The target was a TFIIB-type zinc ribbon-containing protein from Actinomycetes: MDSEPRTDLVRHYDPGGILARFAGRVLVVCPRCGGRALVIPRPGLPDPRYFSELLFQPRRLACGGCGAVADWKPEVQGAGLVGAVLGGSEDPFFQQPLWLQTRCASHILWAYSEEHVDELSAYVGAQLRERGGVRPTMSMFARLPAWMKRADNRSEVLAGLETLRELAKRMAPADRSDAAHGRGDRPRAHRSMYFRGGPYGL

The starting design was an 82-residue minibinder: SPNAEYLMSVETANSKVDLYRTKDGMFIADVEFEGRPFRVTYSPRGRWALWGKPKDEDAMNQILDLAMELYEAYEDAVYLAQ

Computed backbone of the complex, before any changes:
């Protein structure tokens, strides 16, 4: 009886791996001081029972460095209720530049939080071991740009993710990394370097 | 809908979700939940929106999760087909 590690042992992938799952805690550039701020669910709300609450629950931005605070809630548009904006190098709620961004393989690598970095690292690392193991879950993979999935970029992507992990430990305005955006590879005109979603009503 | 491509469906005891995609890349989930119709949209820029009036917040979140889960199942199926 062969006891090679079971394929069920290599299936330790994030079962809730959609991008919205990581929107519960987002590290951003503080709109007031430029240091690291945190976007989280507004205090006092019950624990979420649904993934959708991560996009529709009220949020608070709080900066531990300068004390800035802002609140967000979903926008009402006629008969519709409009939630957060997923994707890109800005946070889903306040549209602040993400704290975790860096240049990687001629592109911009970004993440919402340390947890998000860890899940990306596990996914990209699993691709290095696909020959002997279980393929990673598709939910997160479907959202990744092709350049992050290429085998010839794998080592550089993993190194970029380590850079993000180190950035997550830093808080000072001088440590801000959103200058990693270059003109030639930006997907949007405002370049996420432009502060446009500042604390409305602050 | 004549303006959107049908992609896939799921049906449960109390719900049915039909997923479509428009020419401009928006996803539309028509959700029947407890006999009542709702629509959930997901724009190309990553914005989810719910259209209709759920009876309460619990129903609202169930409708949204049904749509989001079907969308993710579709994206998984597309990946596996590559």
């Amino acid at each position: 009886m062969d006891s090679e590690p079971r394929t069920d042992l290599v299936r330790h992938y994030d079962p809730g791996g959609i991008l919205a799952r990581f929107a519960g805690r987002v590290l951003v550039v503080c709109p007031r001081c430029g240091g690291r701020a945190l976007v989280i669910p507004r205090p006092g709300l019950p624990d979420p029972r649904y993934f959708s609450e991560l996009l529709f629950q009220p949020r608070r931005l709080a900066c531990g460095g300068c004390g800035a605070v802002a609140d967000w809630k979903p926008e009402v548009q006629g008969a519709g209720l409009v939630g957060a904006v997923l994707g890109g190098s800005e946070d889903p709620f306040f549209q602040q530049p993400l704290w975790l961004q860096t240049r990687c393989a001629s592109h911009i690598l970004w993440a919402y939080s340390e947890e998000h970095v860890d899940e990306l690292s596990a996914y990209v690392g699993a691709q290095l071991r696909e020959r002997g193991g279980v393929r990673p879950t598709m939910s997160m993979f479907a959202r990744l740009p092709a350049w992050m999935k290429r085998a010839d970029n794998r080592s550089e992507v993993l190194a970029g993710l380590e850079t993000l992990r180190e950035l997550a430990k830093r808080m000072a305005p001088a440590d801000r990394s959103d200058a990693a955006h270059g003109r030639g590879d930006r997907p949007r005109a405002h370049r996420s370097m432009y502060f446009r979603g500042g604390p409305y009503g602050l | 809908s004549p303006n959107a491509e049908y992609l896939m469906s799921v049906e449960t005891a109390n719900s049915k979700v039909d997923l479509y995609r428009t020419k401009d890349g928006m996803f539309i989930a028509d959700v029947e939940f407890e006999g009542r119709p709702f629509r959930v949209t997901y724009s190309p820029r990553g914005r989810w929106a719910l259209w209709g009036k759920p009876k309460d917040e619990d129903a609202m979140n169930q409708i949204l999760d049904l749509a989001m889960e079907l969308y993710e199942a579709y994206e998984d199926a597309v990946y596996l087909a590559q």

The site had two main parts. Binder strand 46–51 paired with the target backbone between Leu81 and Leu86, while the binder helix lay across target residues 49–56 and extended toward target Met138 and Arg143. All structures were computed, and every outcome reflects a modelled interface rather than a measurement. Each mutant was made from the best binder so far, called the template.

The first mutation, Glu75→Met, replaced a helix residue that grazed target Met138. The mutant was a better predicted binder and became the template. Met75 only brushed target Arg143, but the pose shifted, bringing binder Met68 onto target Phe56 and binder Asp76 into a salt bridge with target Arg143. The benefit was probably indirect.

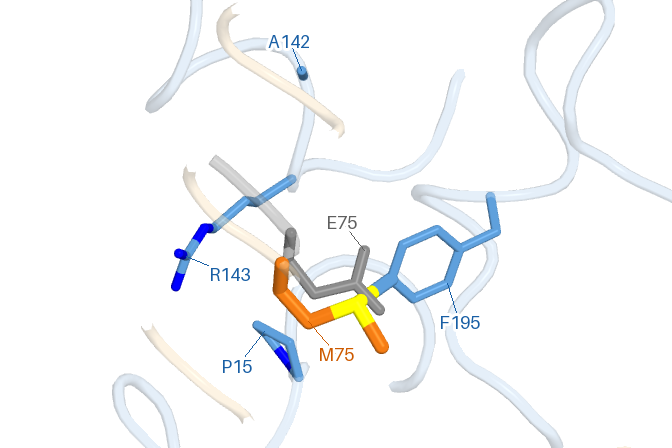
Glu75→Met near target Pro15 and Arg143, with the old side chain gray, the new one orange and target residues blue. Here and below, any dashes link polar atoms that lie close in one sampled model; the description keeps to bonds found in a majority of the models.

In Arg45→Ala/Gly46→Tyr/Leu50→Phe, the arginine had skimmed target Val85 and Leu86, and the two strand residues had made backbone hydrogen bonds to target Leu86 and Leu81. The mutant scored level with the template and was set aside. Both bonds survived, consistent with pairing that depends little on these side chains.

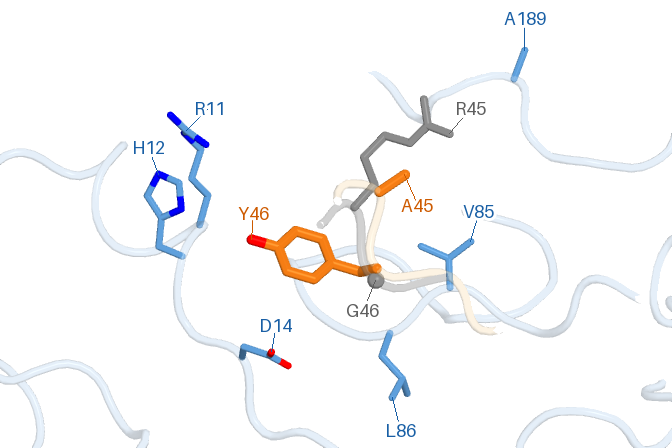
Gly46→Tyr and Arg45→Ala near target Val85 and Leu86.

Gly52→Ile altered a loop residue whose backbone bonded to target Ala79. Predicted binding was about the same, and the template stayed. The bond gave way to a light touch, suggesting that it was dispensable.

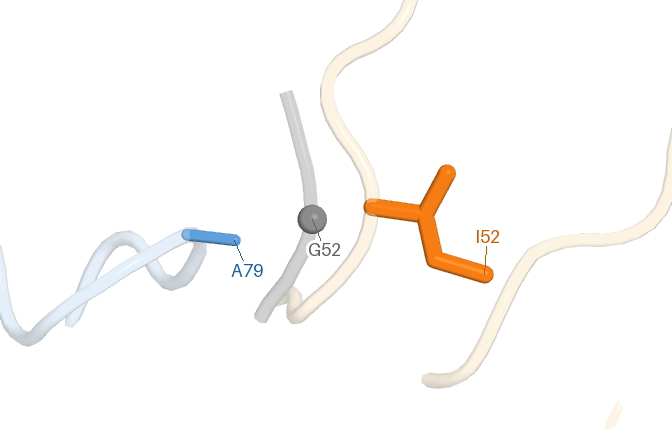
Gly52→Ile beside target Ala79.

Arg47→His/Leu80→Met changed a strand residue resting on target Val82 and Val85 and a helix residue without a steady partner. This mutant scored far below the template and could not be placed reliably. Histidine may have covered the valines less well than arginine's long aliphatic stem, although neither mutation was tested alone.

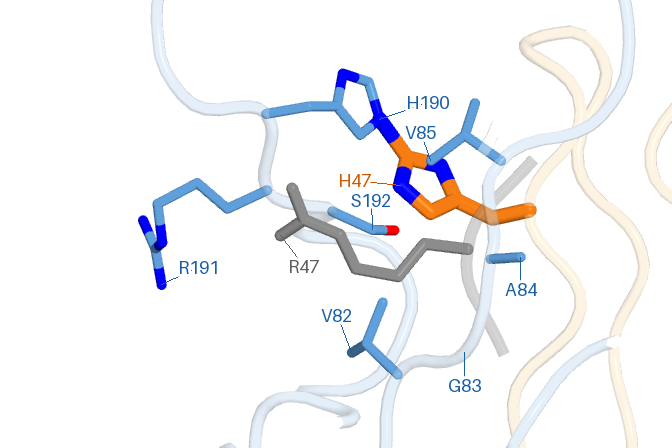
Arg47→His near target Val82 and Val85.

Next came Tyr42→Phe/Gly46→Asp/Asp76→Tyr. The old residues, respectively, grazed target Asp14 and Gly16, paired with target Leu86 and bridged to target Arg143. The result was a far poorer predicted binder with no dependable pose. Removing the salt bridge or adding charge to the paired strand could have been responsible.

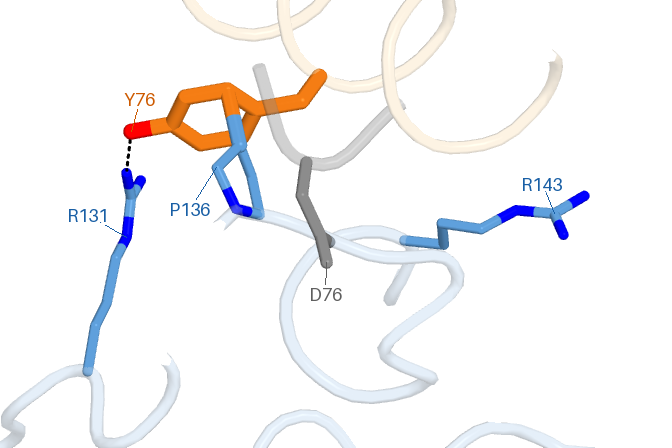
Asp76→Tyr near target Pro136 and Arg143.

Asn61→Tyr/Asp76→Glu changed two helix residues: the asparagine lay against target Tyr50 and hydrogen-bonded to target Ser52, and the aspartate paired with target Arg143. The mutant outperformed the template in silico and replaced it. Tyr61 spread over target Tyr50, Ser52 and Glu53, whereas Glu76 lost the salt bridge. Broader aromatic packing plausibly helped, but the two effects were not separated.

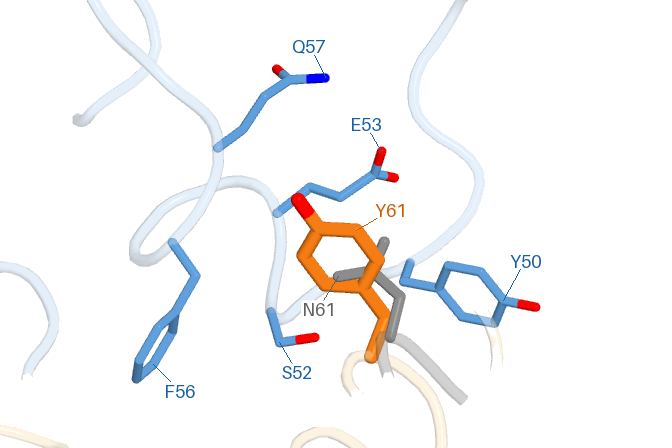
Asn61→Tyr near target Tyr50, Ser52 and Glu53.

Asp65→Arg/Glu72→Lys/Met75→Gln reversed two helix charges. Asp65 had hydrogen-bonded to the backbone of target Phe51 and Ser52, Glu72 had bonded to target Gly17 and Arg143, and Met75 had brushed that arginine. The mutant scored far below the template. Arg65 kept only packing against target Tyr50, and the other two settled on target Met138. A carboxylate suits the exposed backbone amides at the start of a helix, so Asp65 probably capped the target helix in a way arginine could not.

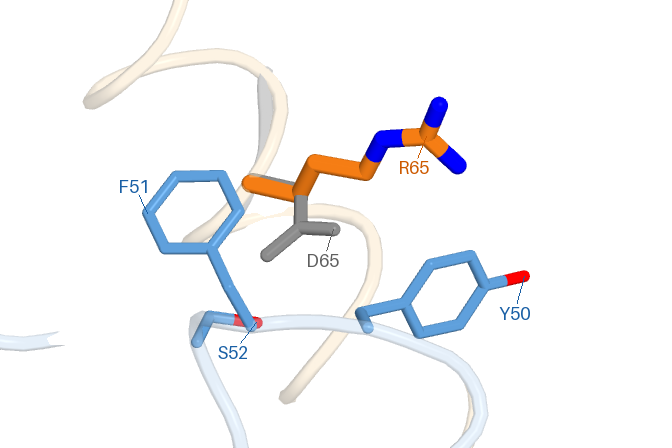
Asp65→Arg near target Tyr50, Phe51 and Ser52, with the old binder laid onto the new pose.

Tyr61→Asn/Met75→Glu restored two starting residues, replacing the ring on target Tyr50, Ser52 and Glu53 and the methionine near target Arg143. It underperformed by a wide margin in silico. Asn61 did not reach target Glu53, and Glu75 had no steady partner. At least one of the replaced residues evidently mattered.

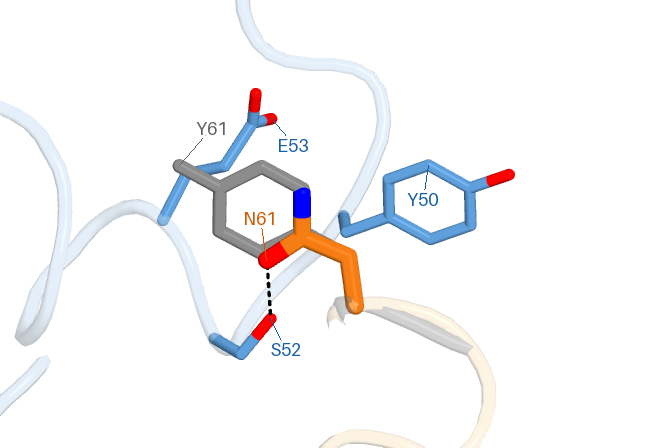
Tyr61→Asn near target Tyr50, Ser52 and Glu53, with the old binder laid onto the new pose.

Phe27→Val/Tyr61→Met/Gln62→Asp exchanged the same ring, a strand phenylalanine with no steady target contact, and a helix glutamine lying on target Tyr50. This was a much poorer predicted binder. Met61 touched only target Ser52, and binder residues 58, 61 and 62 all lost target Tyr50, which may explain the decline.

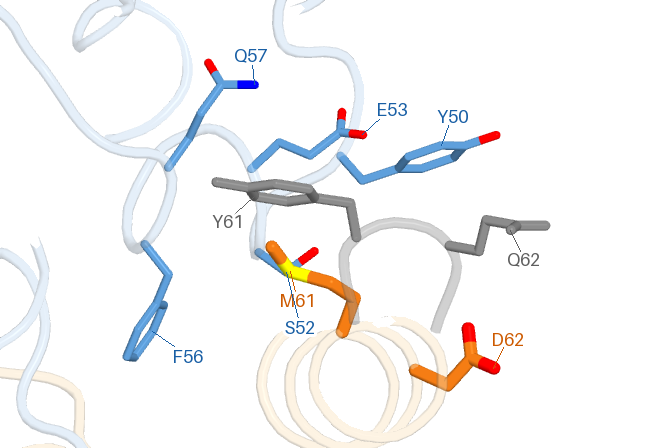
Tyr61→Met and Gln62→Asp near target Tyr50 and Ser52.

Tyr71→Arg changed a helix position that lacked a stable target contact. The mutant scored alongside the template and was not kept. Arg71 formed a salt bridge with target Asp14, but the cost of desolvating the charges may have offset their attraction.

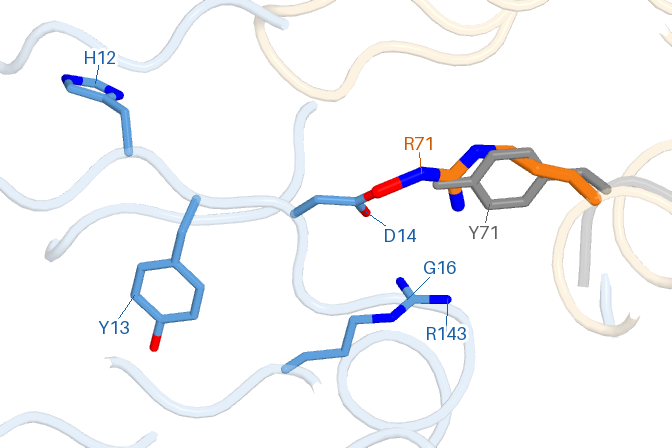
Tyr71→Arg near target Asp14 and Arg143.

Of the helix residues changed in Tyr71→Met/Glu76→Asp/Leu80→Ala, only the glutamate had a partner, lightly touching target Met138. The mutant scored above the template and took its place. Asp76 regained target Arg143, while Ala80 made no steady contact. In the shifted pose, binder Met71, Phe27 and Tyr42 gathered around target Pro15, and Tyr42 bonded to the backbone of target Asp14. Both the nonpolar cluster and the restored salt bridge may have contributed.

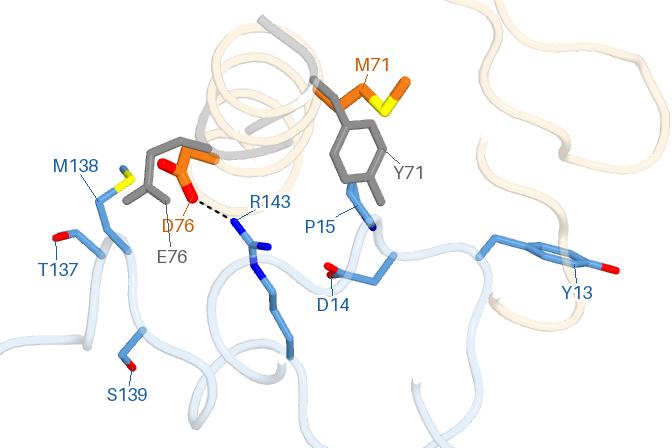
Glu76→Asp and Tyr71→Met near target Pro15, Met138 and Arg143.

Leu64→Gln replaced a helix residue seated on target Ser52 and Phe56. It gave a far poorer predicted binder. Gln64 retained both neighbors, but the pose moved and binder Trp48 lost target Phe56. A polar amide was probably ill suited to this aromatic surface.

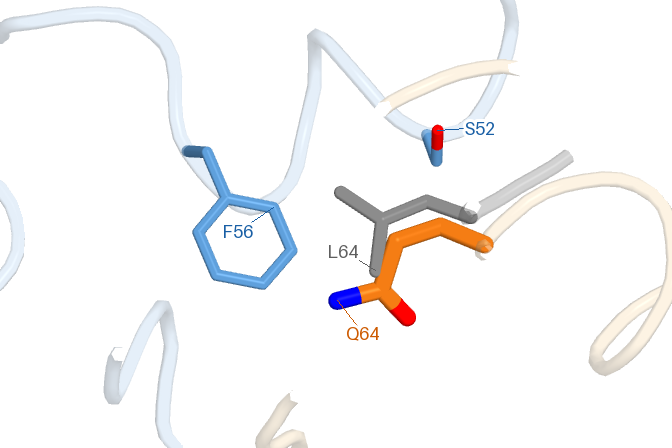
Leu64→Gln beside target Ser52 and Phe56.

Gly25→Ala/Phe27→Lys/Asp65→Ser altered strand residues touching target Tyr13 and Pro15, together with the aspartate bonded to target Phe51 and Ser52. The mutant scored far below the template, and no trustworthy pose emerged. Lysine may have disturbed the cluster around the proline, and serine may have been an inadequate helix cap.

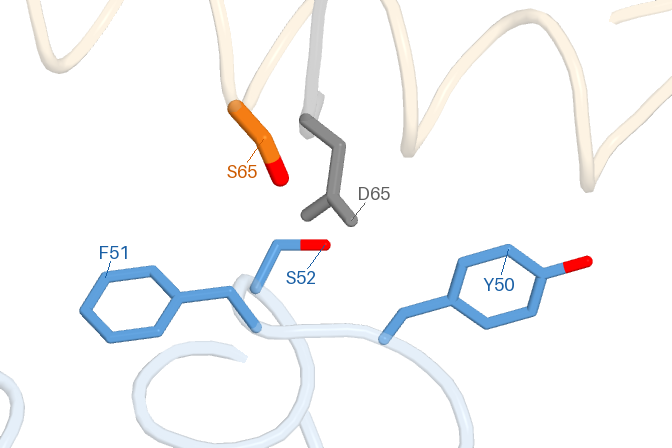
Asp65→Ser near target Tyr50, Phe51 and Ser52, with the mutant laid onto the template's pose.

In Tyr61→Leu/Met68→Phe, the tyrosine had covered target Tyr50, Ser52 and Glu53, and the methionine had nestled against target Phe51, Ser52 and Leu55. The pair underperformed severely in silico, leaving the placement uncertain. Loss of the ring at position 61 or crowding by a rigid ring at 68 could account for this.

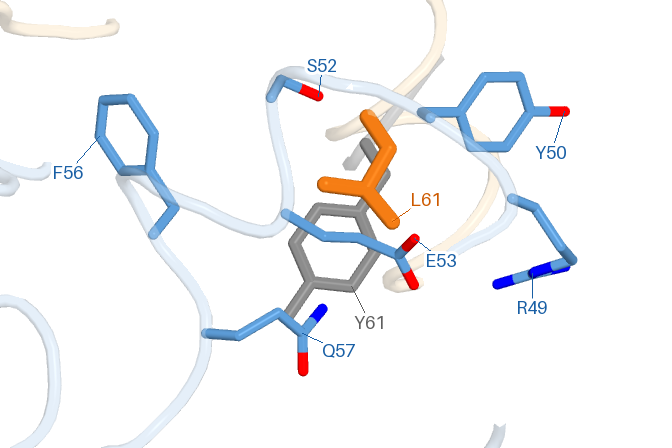
Tyr61→Leu near target Tyr50, Ser52 and Glu53.

Pro44→Asn/Arg45→Gln changed loop residues in glancing contact with target His12, Val85 and Leu86. The mutant was a comparable predicted binder, so the template stood. Its new contacts were equally faint, suggesting a tolerant edge of the interface.

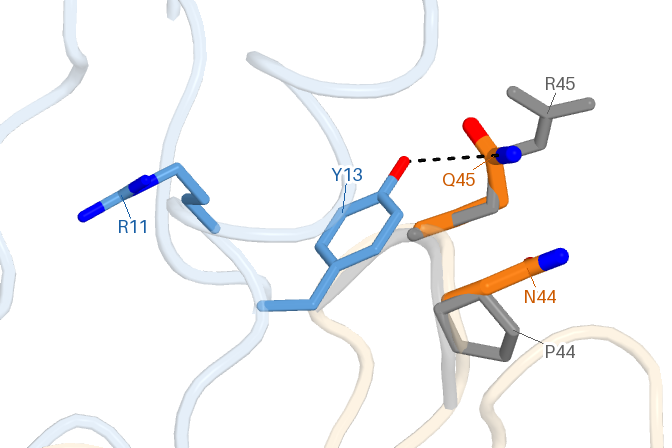
Arg45→Gln and Pro44→Asn near target Arg11 and Tyr13.

Arg45→His/Met60→Phe/Asp65→Tyr involved that loop arginine, a helix methionine grazing target Leu81, and the aspartate bonded to target Phe51 and Ser52. It scored far below the template. His45 remained peripheral and Phe60 gained packing against target Phe56 and Leu81, but Tyr65 made none of the aspartate's hydrogen bonds, and binder Phe27 and Tyr42 left target Pro15. The added packing apparently could not repay these losses.

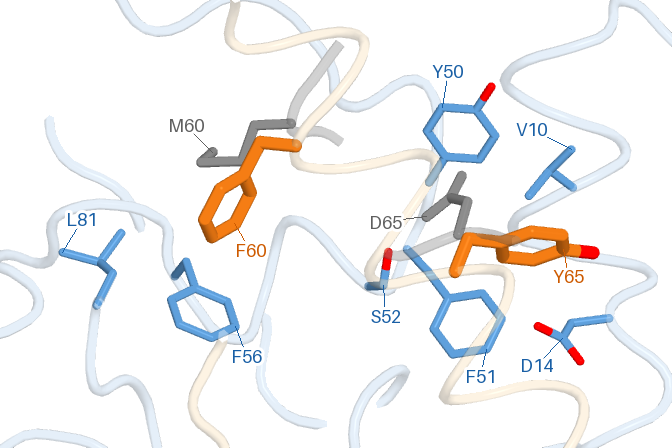
Asp65→Tyr and Met60→Phe near target Tyr50, Ser52, Phe56 and Leu81.

Tyr42→Gln/Glu72→Asp replaced a strand residue contacting target Asp14 and Pro15 and shortened the acid bonded to target Gly17 and Arg143. The mutant roughly matched the template in silico and was not carried forward. Gln42 still met the proline and Asp72 kept both bonds, which probably preserved what mattered.

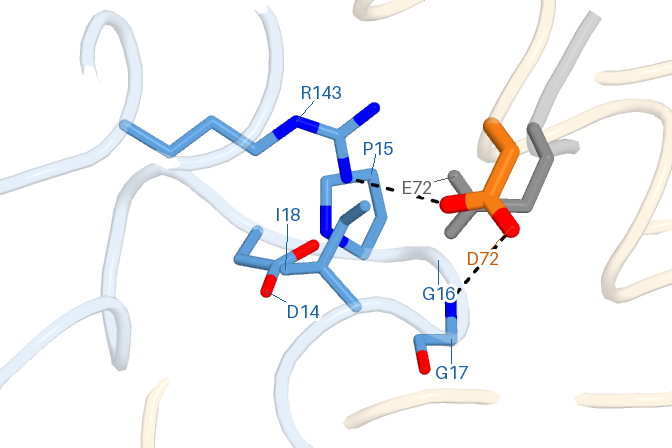
Glu72→Asp near target Asp14, Gly17 and Arg143.

Trp51→Ile/Asp76→Trp exchanged a strand residue lying over target Ala79 and Gly80 and an acid paired with target Arg143. This was a far poorer predicted binder, without a reliable pose. Isoleucine lacks the flat indole surface and tryptophan cannot form a salt bridge, so either mutation could have been the cause.

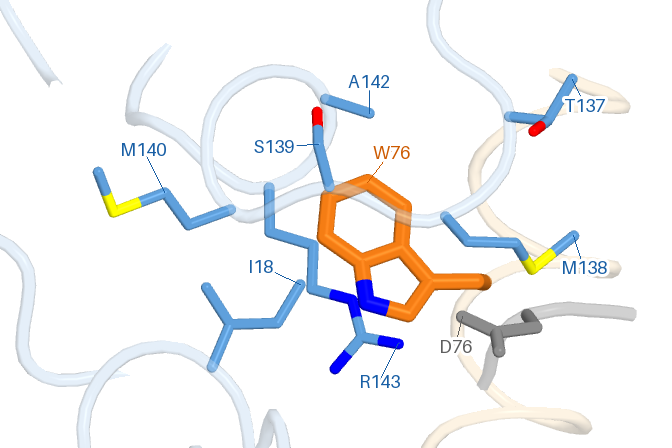
Asp76→Trp near target Met138 and Arg143, with the mutant laid onto the template's pose.

The best design carried Asn61→Tyr/Tyr71→Met/Glu75→Met/Leu80→Ala and was a far better predicted binder than the start: SPNAEYLMSVETANSKVDLYRTKDGMFIADVEFEGRPFRVTYSPRGRWALWGKPKDEDAMYQILDLAMELMEAYMDAVYAAQ

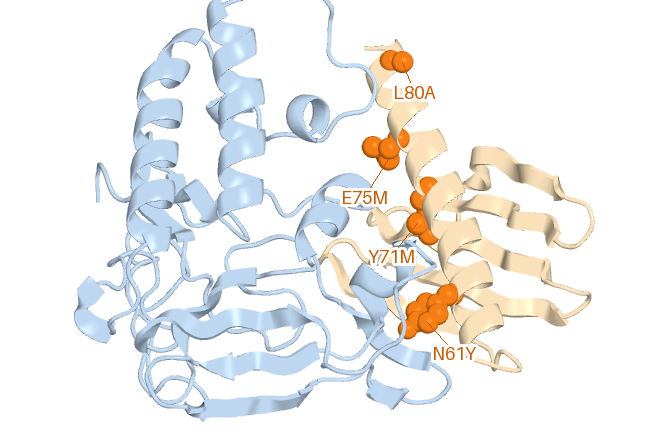
The final complex, with the target pale blue, the binder pale orange and side chains that differ from the start as orange spheres.

For this target, the predictions favor a binder strand paired with target residues 81–86, retaining Arg47, Trp48 and Trp51 for packing. On the binder helix, they favor tyrosine at 61 against target Tyr50, nonpolar leucine at 64 against target Phe56, flexible methionine at 68, and aspartate at 65 to accept hydrogen bonds from the target backbone. They also favor nonpolar surface around target Pro15, supplied by binder positions 27, 42, 71 and 75, and acids facing target Arg143, with either length tolerated at 72 and aspartate making the bridge at 76.

Binder loop positions 44, 45 and 52 tolerated change without predicted gain. The clearest thing to avoid is a polar residue such as glutamine at 64. Replacing Asp65 or Tyr61, or placing a large aromatic at 76, also accompanied steep predicted losses every time, although always alongside other mutations.